How can a small helical protein grip a surface that mixes oily side chains with charged ones? The target, a pyridoxamine 5'-phosphate oxidase N-terminal domain-containing protein, offers aromatic and aliphatic groups on its strands, bordered by polar loops and short helices. A binder has to cover the nonpolar parts without stranding charges away from water.

Target sequence: MKTSSGKNPNPSRPHAPGYGFPKGKKGLLRWSWAEQRLKKSHNYWITTIKRDGSPHGVSPHTMVVWGLWQDGRFLFSTGSTSRKARNLAVNPNCIVCTEDAHEAVIVEGIAEIADVAARRKMIPVYEKKYDWDLSKMKDDMLSMKEPVFAVRPRVVFGLWEKHFQNKSTRWQFE

Starting binder, a 68-residue minibinder with two helices: SMSPEEFRQFMKQLRQLLKQMRDMMLEMMASGKFNEDNDDAYSPDMQAASREFAELLLDFLRKFGGHS

Predicted complex (target, then binder):
């Protein structure tokens, strides 16, 4: 899905009363800064929520995935019995973090099952990005047997370590 | 809310954990033990680091996410 309104998301400072971020929007990162990093990252860390067996207990889990930032969403595939797939089936809230710690992008989002059109568009791009042959999995992906998730962003953070005080940026999508 | 020192400490911890998890992932790949679909095969050290990372991110979102 394109950005829901066709507009770039509004930037703001991270919400931190008392921290002393500069007032106003001067120096905030452009959305293109985050998109470039979301597109170029090779590995991504996805955090999902596992129920811990108690009525009120939850446990977060972080695991590495390959994936694509495409059409304003993060797409990845995983096995149907994987911890990621099982957790997302119960709780679709998740966090995606790019791998470069000096210029990190953190996506708080909602995982949805990607439709066939998104999967068809994803496959050749994924094969090129990772130099990886999907021919053995393509039928299962397109028939919806293999899970493919699209993480729709709700809030994104851009954290540029060497400029973190002046340039740390939050983008609200909803 | 998070103080200036807390945010600086968060950035340091984020960098350290990202590096740590990447190094452990590369070790597991080199030994043939890595499987991205089966997190139960992660070493105890990798499981601990990934949990610490997840907790750090959840704490960050509570403090900087603007949730009211």
């Amino acid at each position: 899905m394109k950005t829901s309104s066709g507009k770039n998301p509004n930037p703001s400072r991270p919400h931190a009363p008392g921290y002393g971020f500069p007032k106003g929007k001067k120096g905030l990162l452009r959305w293109s800064w985050a998109e470039q990093r979301l597109k170029k990252s090779h590995n991504y860390w996805i955090t999902t929520i596992k129920r811990d067996g108690s009525p009120h207990g939850v446990s977060p889990h972080t695991m590495v995935v390959w994936g694509l930032w495409q059409d304003g969403r993060f797409l990845f595939s995983t096995g149907s019995t994987s911890r990621k797939a099982r957790n997302l089936a119960v709780n679709p809230n998740c966090i995606v973090c790019t791998e470069d710690a000096h210029e990190a992008v953190i996506v708080e989002g909602i995982a949805e099952i990607a439709d066939v059109a998104a999967r068809r568009k994803m496959i050749p791009v994924y094969e090129k990005k990772y130099d990886w042959d999907l021919s053995k999995m393509k039928d299962d992906m397109l028939s919806m047997k293999e899970p493919v998730f699209a993480v729709r962003p709700r809030v994104v953070f851009g954290l540029w370590e060497k400029h973190f005080q002046n340039k740390s940026t939050r983008w609200q999508f909803e | 809310s998070m103080s200036p020192e807390e945010f600086r400490q968060f950035m340091k911890q984020l960098r350290q954990l990202l590096k740590q998890m990447r190094d452990m992932m590369l070790e597991m790949m080199a030994s043939g033990k890595f499987n991205e679909d089966n997190d139960d095969a992660y070493s105890p050290d990798m499981q601990a680091a990934s949990r610490e990372f997840a907790e750090l991110l959840l704490d960050f979102l509570r403090k900087f996410g603007g949730h009211s």

All structures and binding changes here are computed from modelled interfaces, not measured. Replacements are always in the binder, and each design is built on and compared with the best design so far.

## Design 1: positions 2 and 55

Q: Met2, in the opening loop, grazes target Pro17 and Tyr19, while Glu55 in helix 2 brushes target Pro60. What does Met2→Lys/Glu55→Pro do?

A: It is expected to reduce affinity. Lys2 makes only glancing contact. Pro55 rests against target Pro60, but proline lacks a backbone NH and may strain the helix.

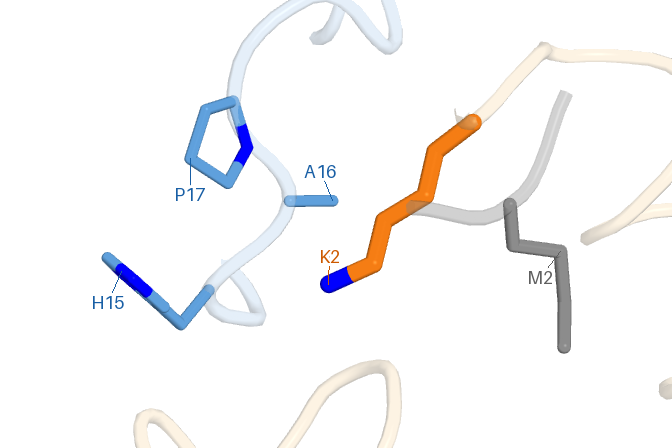
Met2→Lys beside target His15, Ala16 and Pro17, with the old side chain gray, the new one orange and target residues blue. In every panel, a dashed line is a polar contact in that particular model; the discussion ignores those that don't recur across predictions.

## Design 2: positions 4 and 60

Q: Pro4 in helix 1 touches target Tyr19, and Phe60 in helix 2 covers target Phe157 and Leu159. How does Pro4→Phe/Phe60→Val fare?

A: This is a poorer predicted binder. Phe4 reaches target Phe164 and Gln165, but Val60 has no lasting contact, probably being too short to reach the strand.

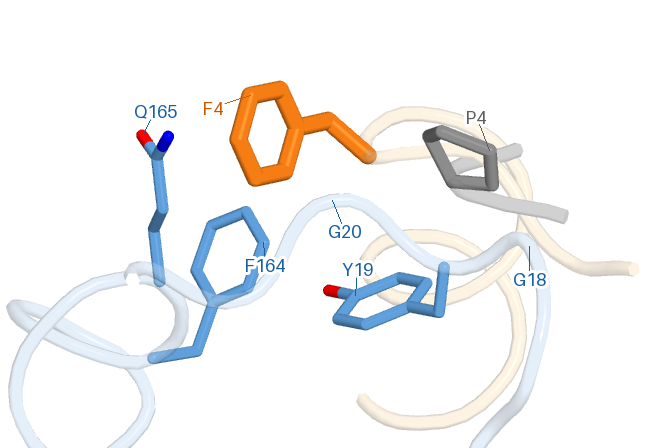
Pro4→Phe near target Tyr19, Phe164 and Gln165.

## Design 3: positions 2 and 53

Q: Phe53 in helix 2 lies against target Trp45, Thr62 and Cys97, while Met2 only skims the target. What follows from Met2→Phe/Phe53→Asp?

A: The predicted effect is strongly negative. No reliable bound arrangement emerges, so new contacts are unknown. A carboxylate on this largely nonpolar patch is a plausible cause, since it would lose water without gaining a countercharge.

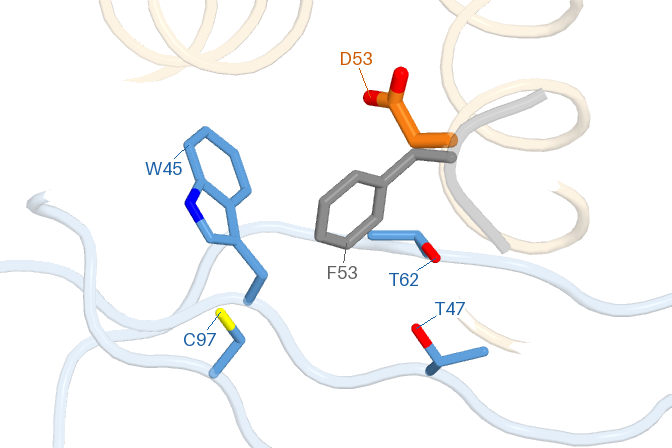
Phe53→Asp with target Trp45, Thr47, Thr62 and Cys97.

## Design 4: positions 58 and 66

Q: Leu58 in helix 2 contacts target Pro60, and Gly66 in the tail lightly touches target His15 and Arg170. Does Leu58→Met/Gly66→Ala matter?

A: Predicted affinity is essentially unchanged, and the starting binder stays. Met58 adds target Ile49, while Ala66 meets target Val155 and forms backbone hydrogen bonds with Arg170 and Gln172. Extra contacts need not bring a predicted gain.

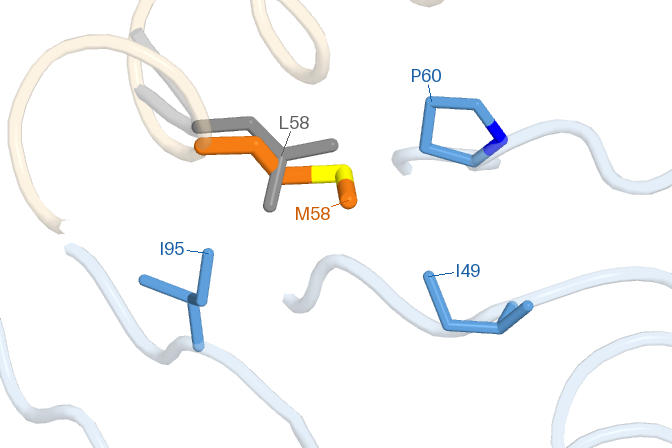
Leu58→Met near target Ile49, Pro60 and Ile95.

## Design 5: positions 11 and 64

Q: Met11 in helix 1 touches target Leu159, Glu161 and Phe164. Phe64, ending helix 2, contacts target Pro14, Ala16 and Phe21 and bonds backbone to backbone with His15. What about Met11→Phe/Phe64→Ser?

A: The pair is expected to enhance affinity and is carried forward. Phe11 keeps the methionine's partners and adds target Trp160. Ser64 retains the backbone bond and now touches target Phe157. A rigid ring may fill the space at 11 better, or serine may ease crowding; the two effects cannot be separated.

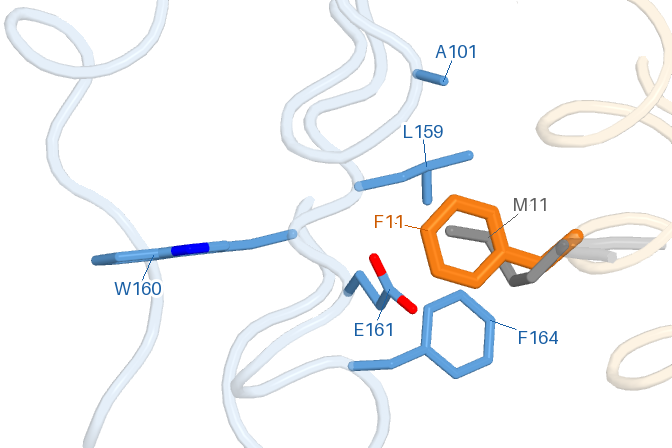
Met11→Phe among target Leu159, Trp160, Glu161 and Phe164.

## Design 6: positions 53 and 58

Q: Phe53 covers target Trp45, Thr62 and Cys97, and Leu58 now touches target Ile49 and Pro60. What is the effect of Phe53→Pro/Leu58→Ala?

A: It is predicted to destabilize the complex severely, and the binder cannot be placed with confidence. Both replacements remove nonpolar bulk, and proline may also distort helix 2.

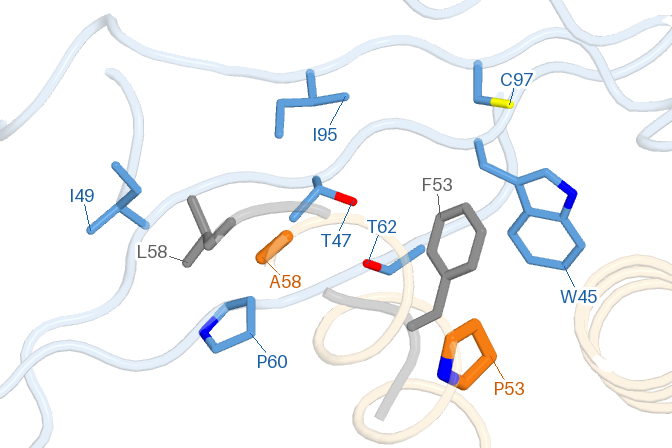
Phe53→Pro/Leu58→Ala near target Trp45, Ile49, Pro60, Thr62 and Cys97.

## Design 7: positions 15 and 53

Q: Arg15 in helix 1 touches target Ala101 and forms a salt bridge with Glu161, and Phe53 sits on the target's Trp45 patch. Where does Arg15→Tyr/Phe53→Glu lead?

A: To a much poorer predicted binder. Tyr15 contacts target Ala101 and His102 but cannot form the salt bridge. Glu53 still reaches target Trp45 and Thr62 but loses Cys97. The broken ion pair and the charge on a nonpolar surface probably both count.

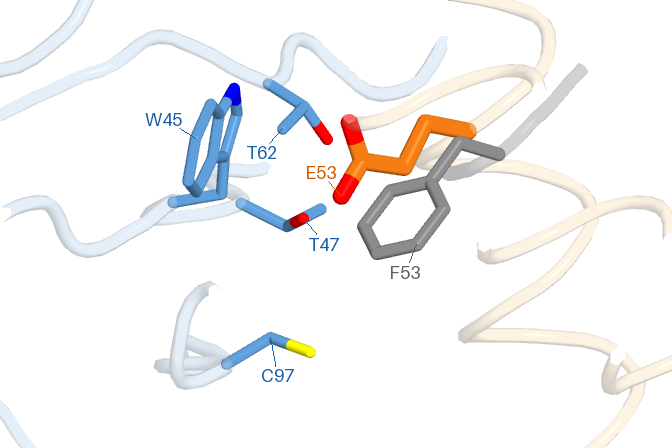
Phe53→Glu facing target Trp45, Thr47, Thr62 and Cys97.

## Design 8: positions 14 and 57

Q: Leu14 in helix 1 grazes target Ala104, Ile106 and Leu159, while Leu57 in helix 2 presses on target Ile95 and Ile106. What does Leu14→Glu/Leu57→Asp bring?

A: The predicted effect is negative. Both acids make only faint contact, and binder Phe53 loses target Trp45. The aliphatic strand surface likely offers these charges nothing in return for lost water.

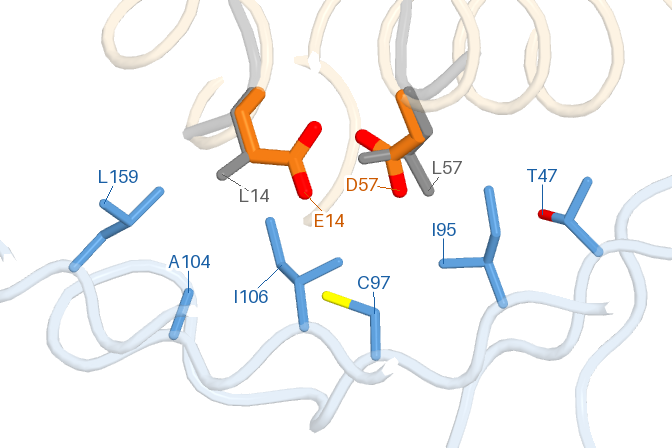
Leu14→Glu/Leu57→Asp near target Ile95, Cys97, Ile106 and Leu159.

## Design 9: positions 22 and 60

Q: Arg22 in helix 1 now forms a salt bridge with target Glu99, and Phe60 leans on target Phe157. How does Arg22→Pro/Phe60→Met compare?

A: It is expected to reduce affinity sharply. Pro22 has no persistent target contact, and Met60 touches target Leu159 instead of Phe157. Proline probably disturbs helix 1 as well as removing the salt bridge, though the lost ring may contribute.

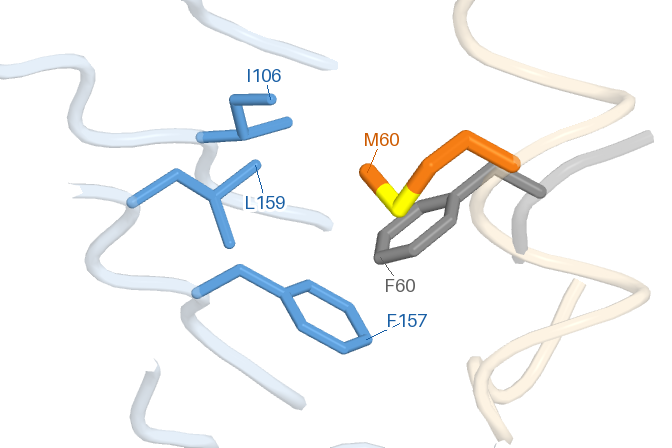
Phe60→Met beside target Ile106, Phe157 and Leu159.

## Design 10: positions 18 and 50

Q: Leu18 in helix 1 contacts target Ala101, and Ser50 in helix 2 contacts target Thr62. What happens with Leu18→Ala/Ser50→Leu?

A: The result is a poorer predicted binder. Ala18 only brushes target Trp45, Glu99 and Ala101, and Leu50 finds no partner beyond Thr62. Bulk added at 50 apparently does not make up for bulk removed at 18.

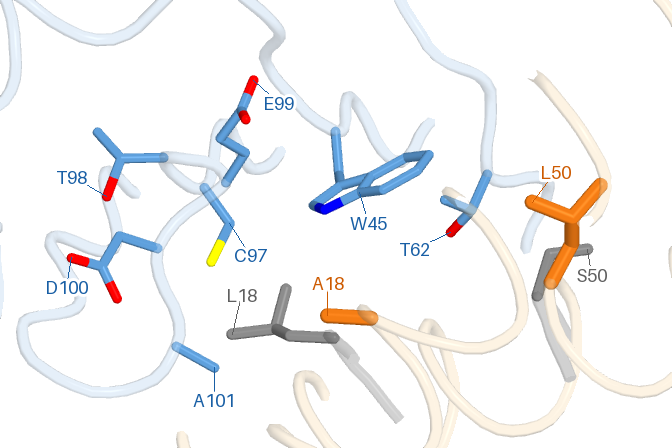
Leu18→Ala/Ser50→Leu near target Trp45, Thr62, Glu99 and Ala101.

## Design 11: positions 22 and 53

Q: Arg22 pairs with target Glu99, and Phe53 rests on target Trp45, Thr62 and Cys97. What is predicted for Arg22→Gln/Phe53→Asp?

A: The pair is predicted to destabilize the complex greatly, leaving no trustworthy binding geometry. Asp, Pro and Glu at 53 have all accompanied large predicted losses. None was tested alone, but the pattern suggests that the ring matters.

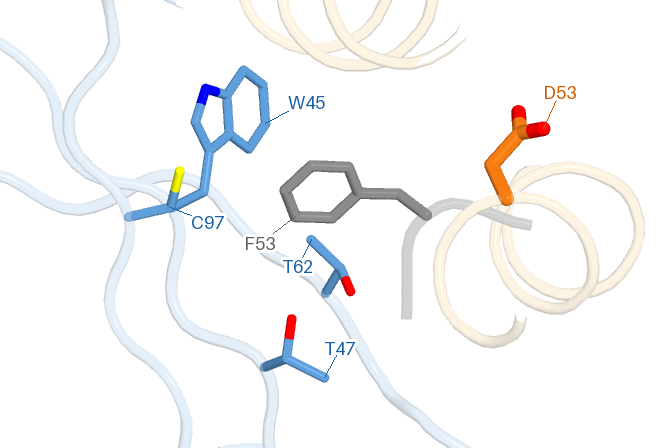
Phe53→Asp by target Trp45, Thr47, Thr62 and Cys97.

## Design 12: positions 57 and 61

Q: In helix 2, Leu57 touches target Ile95 and Ile106, and Leu61 touches target Ile95, Glu108 and Phe157. What comes of Leu57→Ile/Leu61→Tyr?

A: The predicted effect is negative. Ile57 keeps the same partners, while Tyr61 extends its reach and hydrogen-bonds to the backbone of target Ile106, Glu108 and Val155. These contacts do not explain the loss, although binder Arg22 does give up its salt bridge.

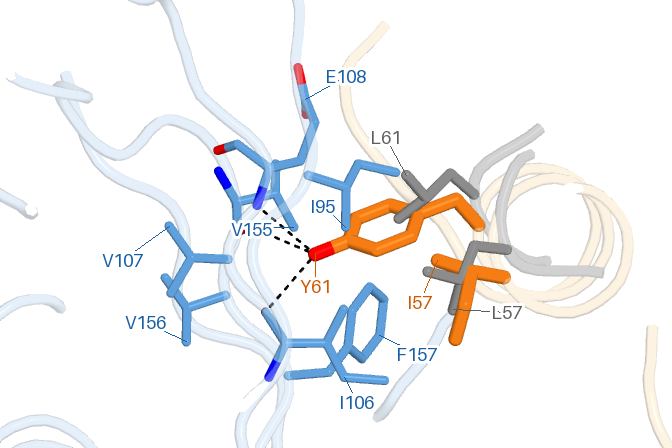
Leu57→Ile/Leu61→Tyr against target Ile95, Ile106, Glu108, Val155 and Phe157.

## Design 13: positions 34 and 67

Q: Phe34, in the loop between the helices, touches target Val64. His67 in the tail contacts target Arg154 and Val155, hydrogen-bonding to Arg154 and, through its backbone, to Glu108. What does Phe34→Trp/His67→Tyr change?

A: It gives a better predicted binder, which becomes the best design so far. Trp34 spans target Met63 and Val64. Tyr67 keeps the backbone bond and lies against target Arg154 without hydrogen-bonding to it. Broader aromatic surfaces may help at either site, even though binder Arg22 loses its salt bridge.

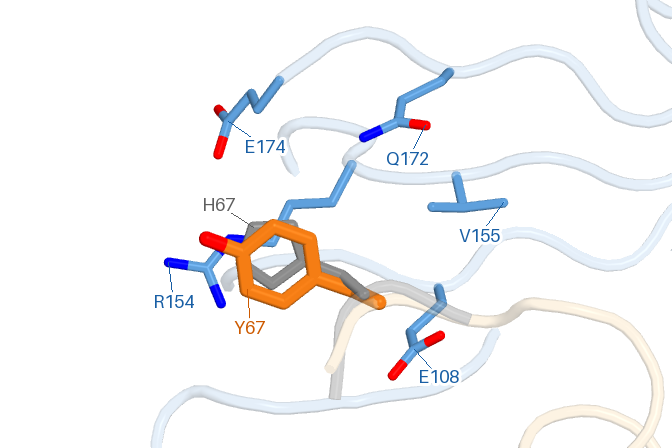
His67→Tyr near target Glu108, Arg154 and Val155.

## Design 14: positions 14 and 37

Q: Leu14 now contacts target Ala101, and Asp37 in the central loop hydrogen-bonds to the backbone of target Gly79. How does Leu14→Ala/Asp37→Phe perform?

A: It is expected to reduce affinity substantially. Ala14 loses steady contact, and Phe37 merely skims target Ser82. The ring cannot replace the hydrogen bond, and alanine may leave a gap.

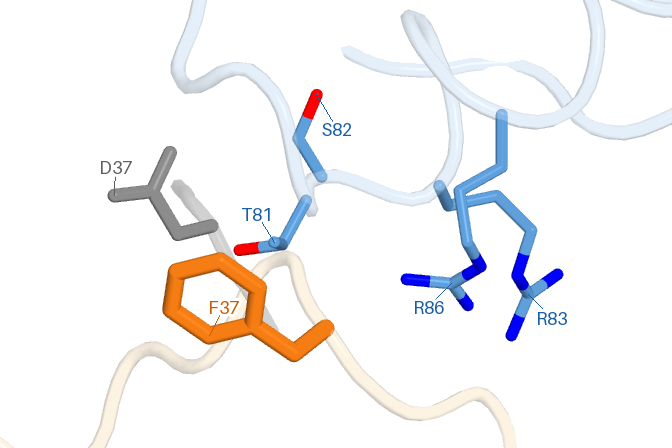
Asp37→Phe near target Thr81, Ser82, Arg83 and Arg86, with the old binder laid onto the new pose.

## Design 15: positions 14 and 64

Q: Leu14 touches target Ala101, while Ser64 contacts target Phe157 and bonds to the His15 backbone. What results from Leu14→Ala/Ser64→Phe?

A: This is a far poorer predicted binder. Ala14 again lacks steady contact. Phe64 meets target Pro14, Phe21, Phe157, Leu159 and Phe164, but the backbone bond disappears. Designs 14 and 15 share Ala14, which casts suspicion on it, though crowding by Phe64 is also possible.

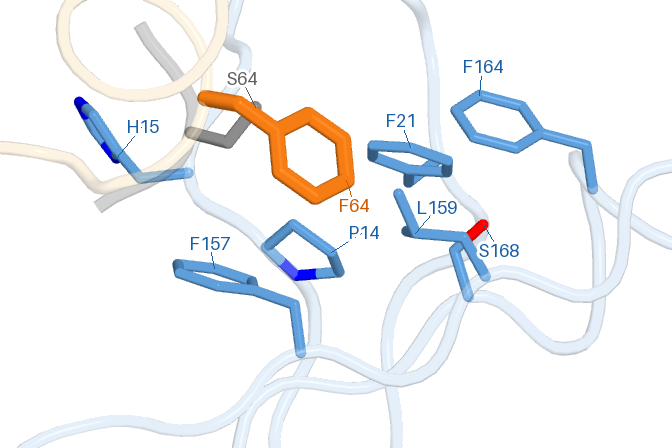
Ser64→Phe among target Pro14, His15, Phe21, Phe157, Leu159 and Phe164.

## What the target asks of a binder

The best design overall is design 13, carrying Met11→Phe/Phe34→Trp/Phe64→Ser/His67→Tyr. It is a much better predicted binder than the start, with a confidently modelled interface.

Final sequence: SMSPEEFRQFFKQLRQLLKQMRDMMLEMMASGKWNEDNDDAYSPDMQAASREFAELLLDFLRKSGGYS

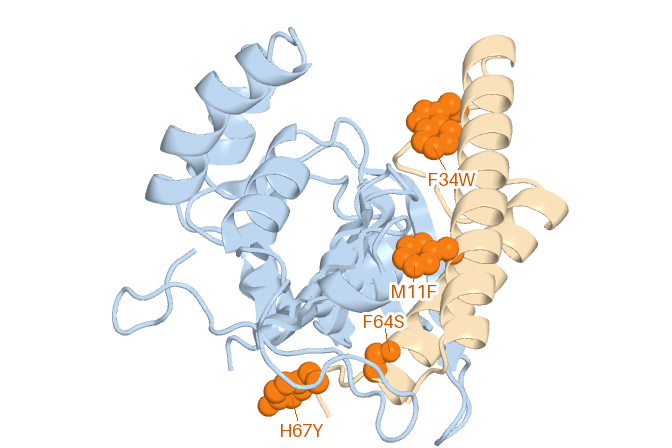
The final complex, with the target pale blue, the binder pale orange and side chains that differ from the start as orange spheres.

The predictions favor a nonpolar face on both helices. Binder Phe53 covers target Trp45, Thr62 and Cys97; Leu57, Phe60 and Leu61 cover the surface formed by target Ile95, Ile106 and Phe157; and Phe11 meets target Leu159 and Phe164. Leucine appears worth keeping at binder positions 14 and 18.

Around that face, they favor binder Arg15 opposite target Glu161, and an acidic central loop, with Asp37 bonding to target Gly79 and its neighbors pairing with target Arg83, Lys84 and Arg86. They also favor a small Ser64 alongside Phe11, and Trp34 together with Tyr67. Since replacements always came in pairs, these individual roles remain inferences.

The predictions argue against acids on the nonpolar face, prolines within helices, and shrinking the side chains at binder positions 14, 18, 53 and 60. A longer set of contacts is not enough to make a better predicted binder.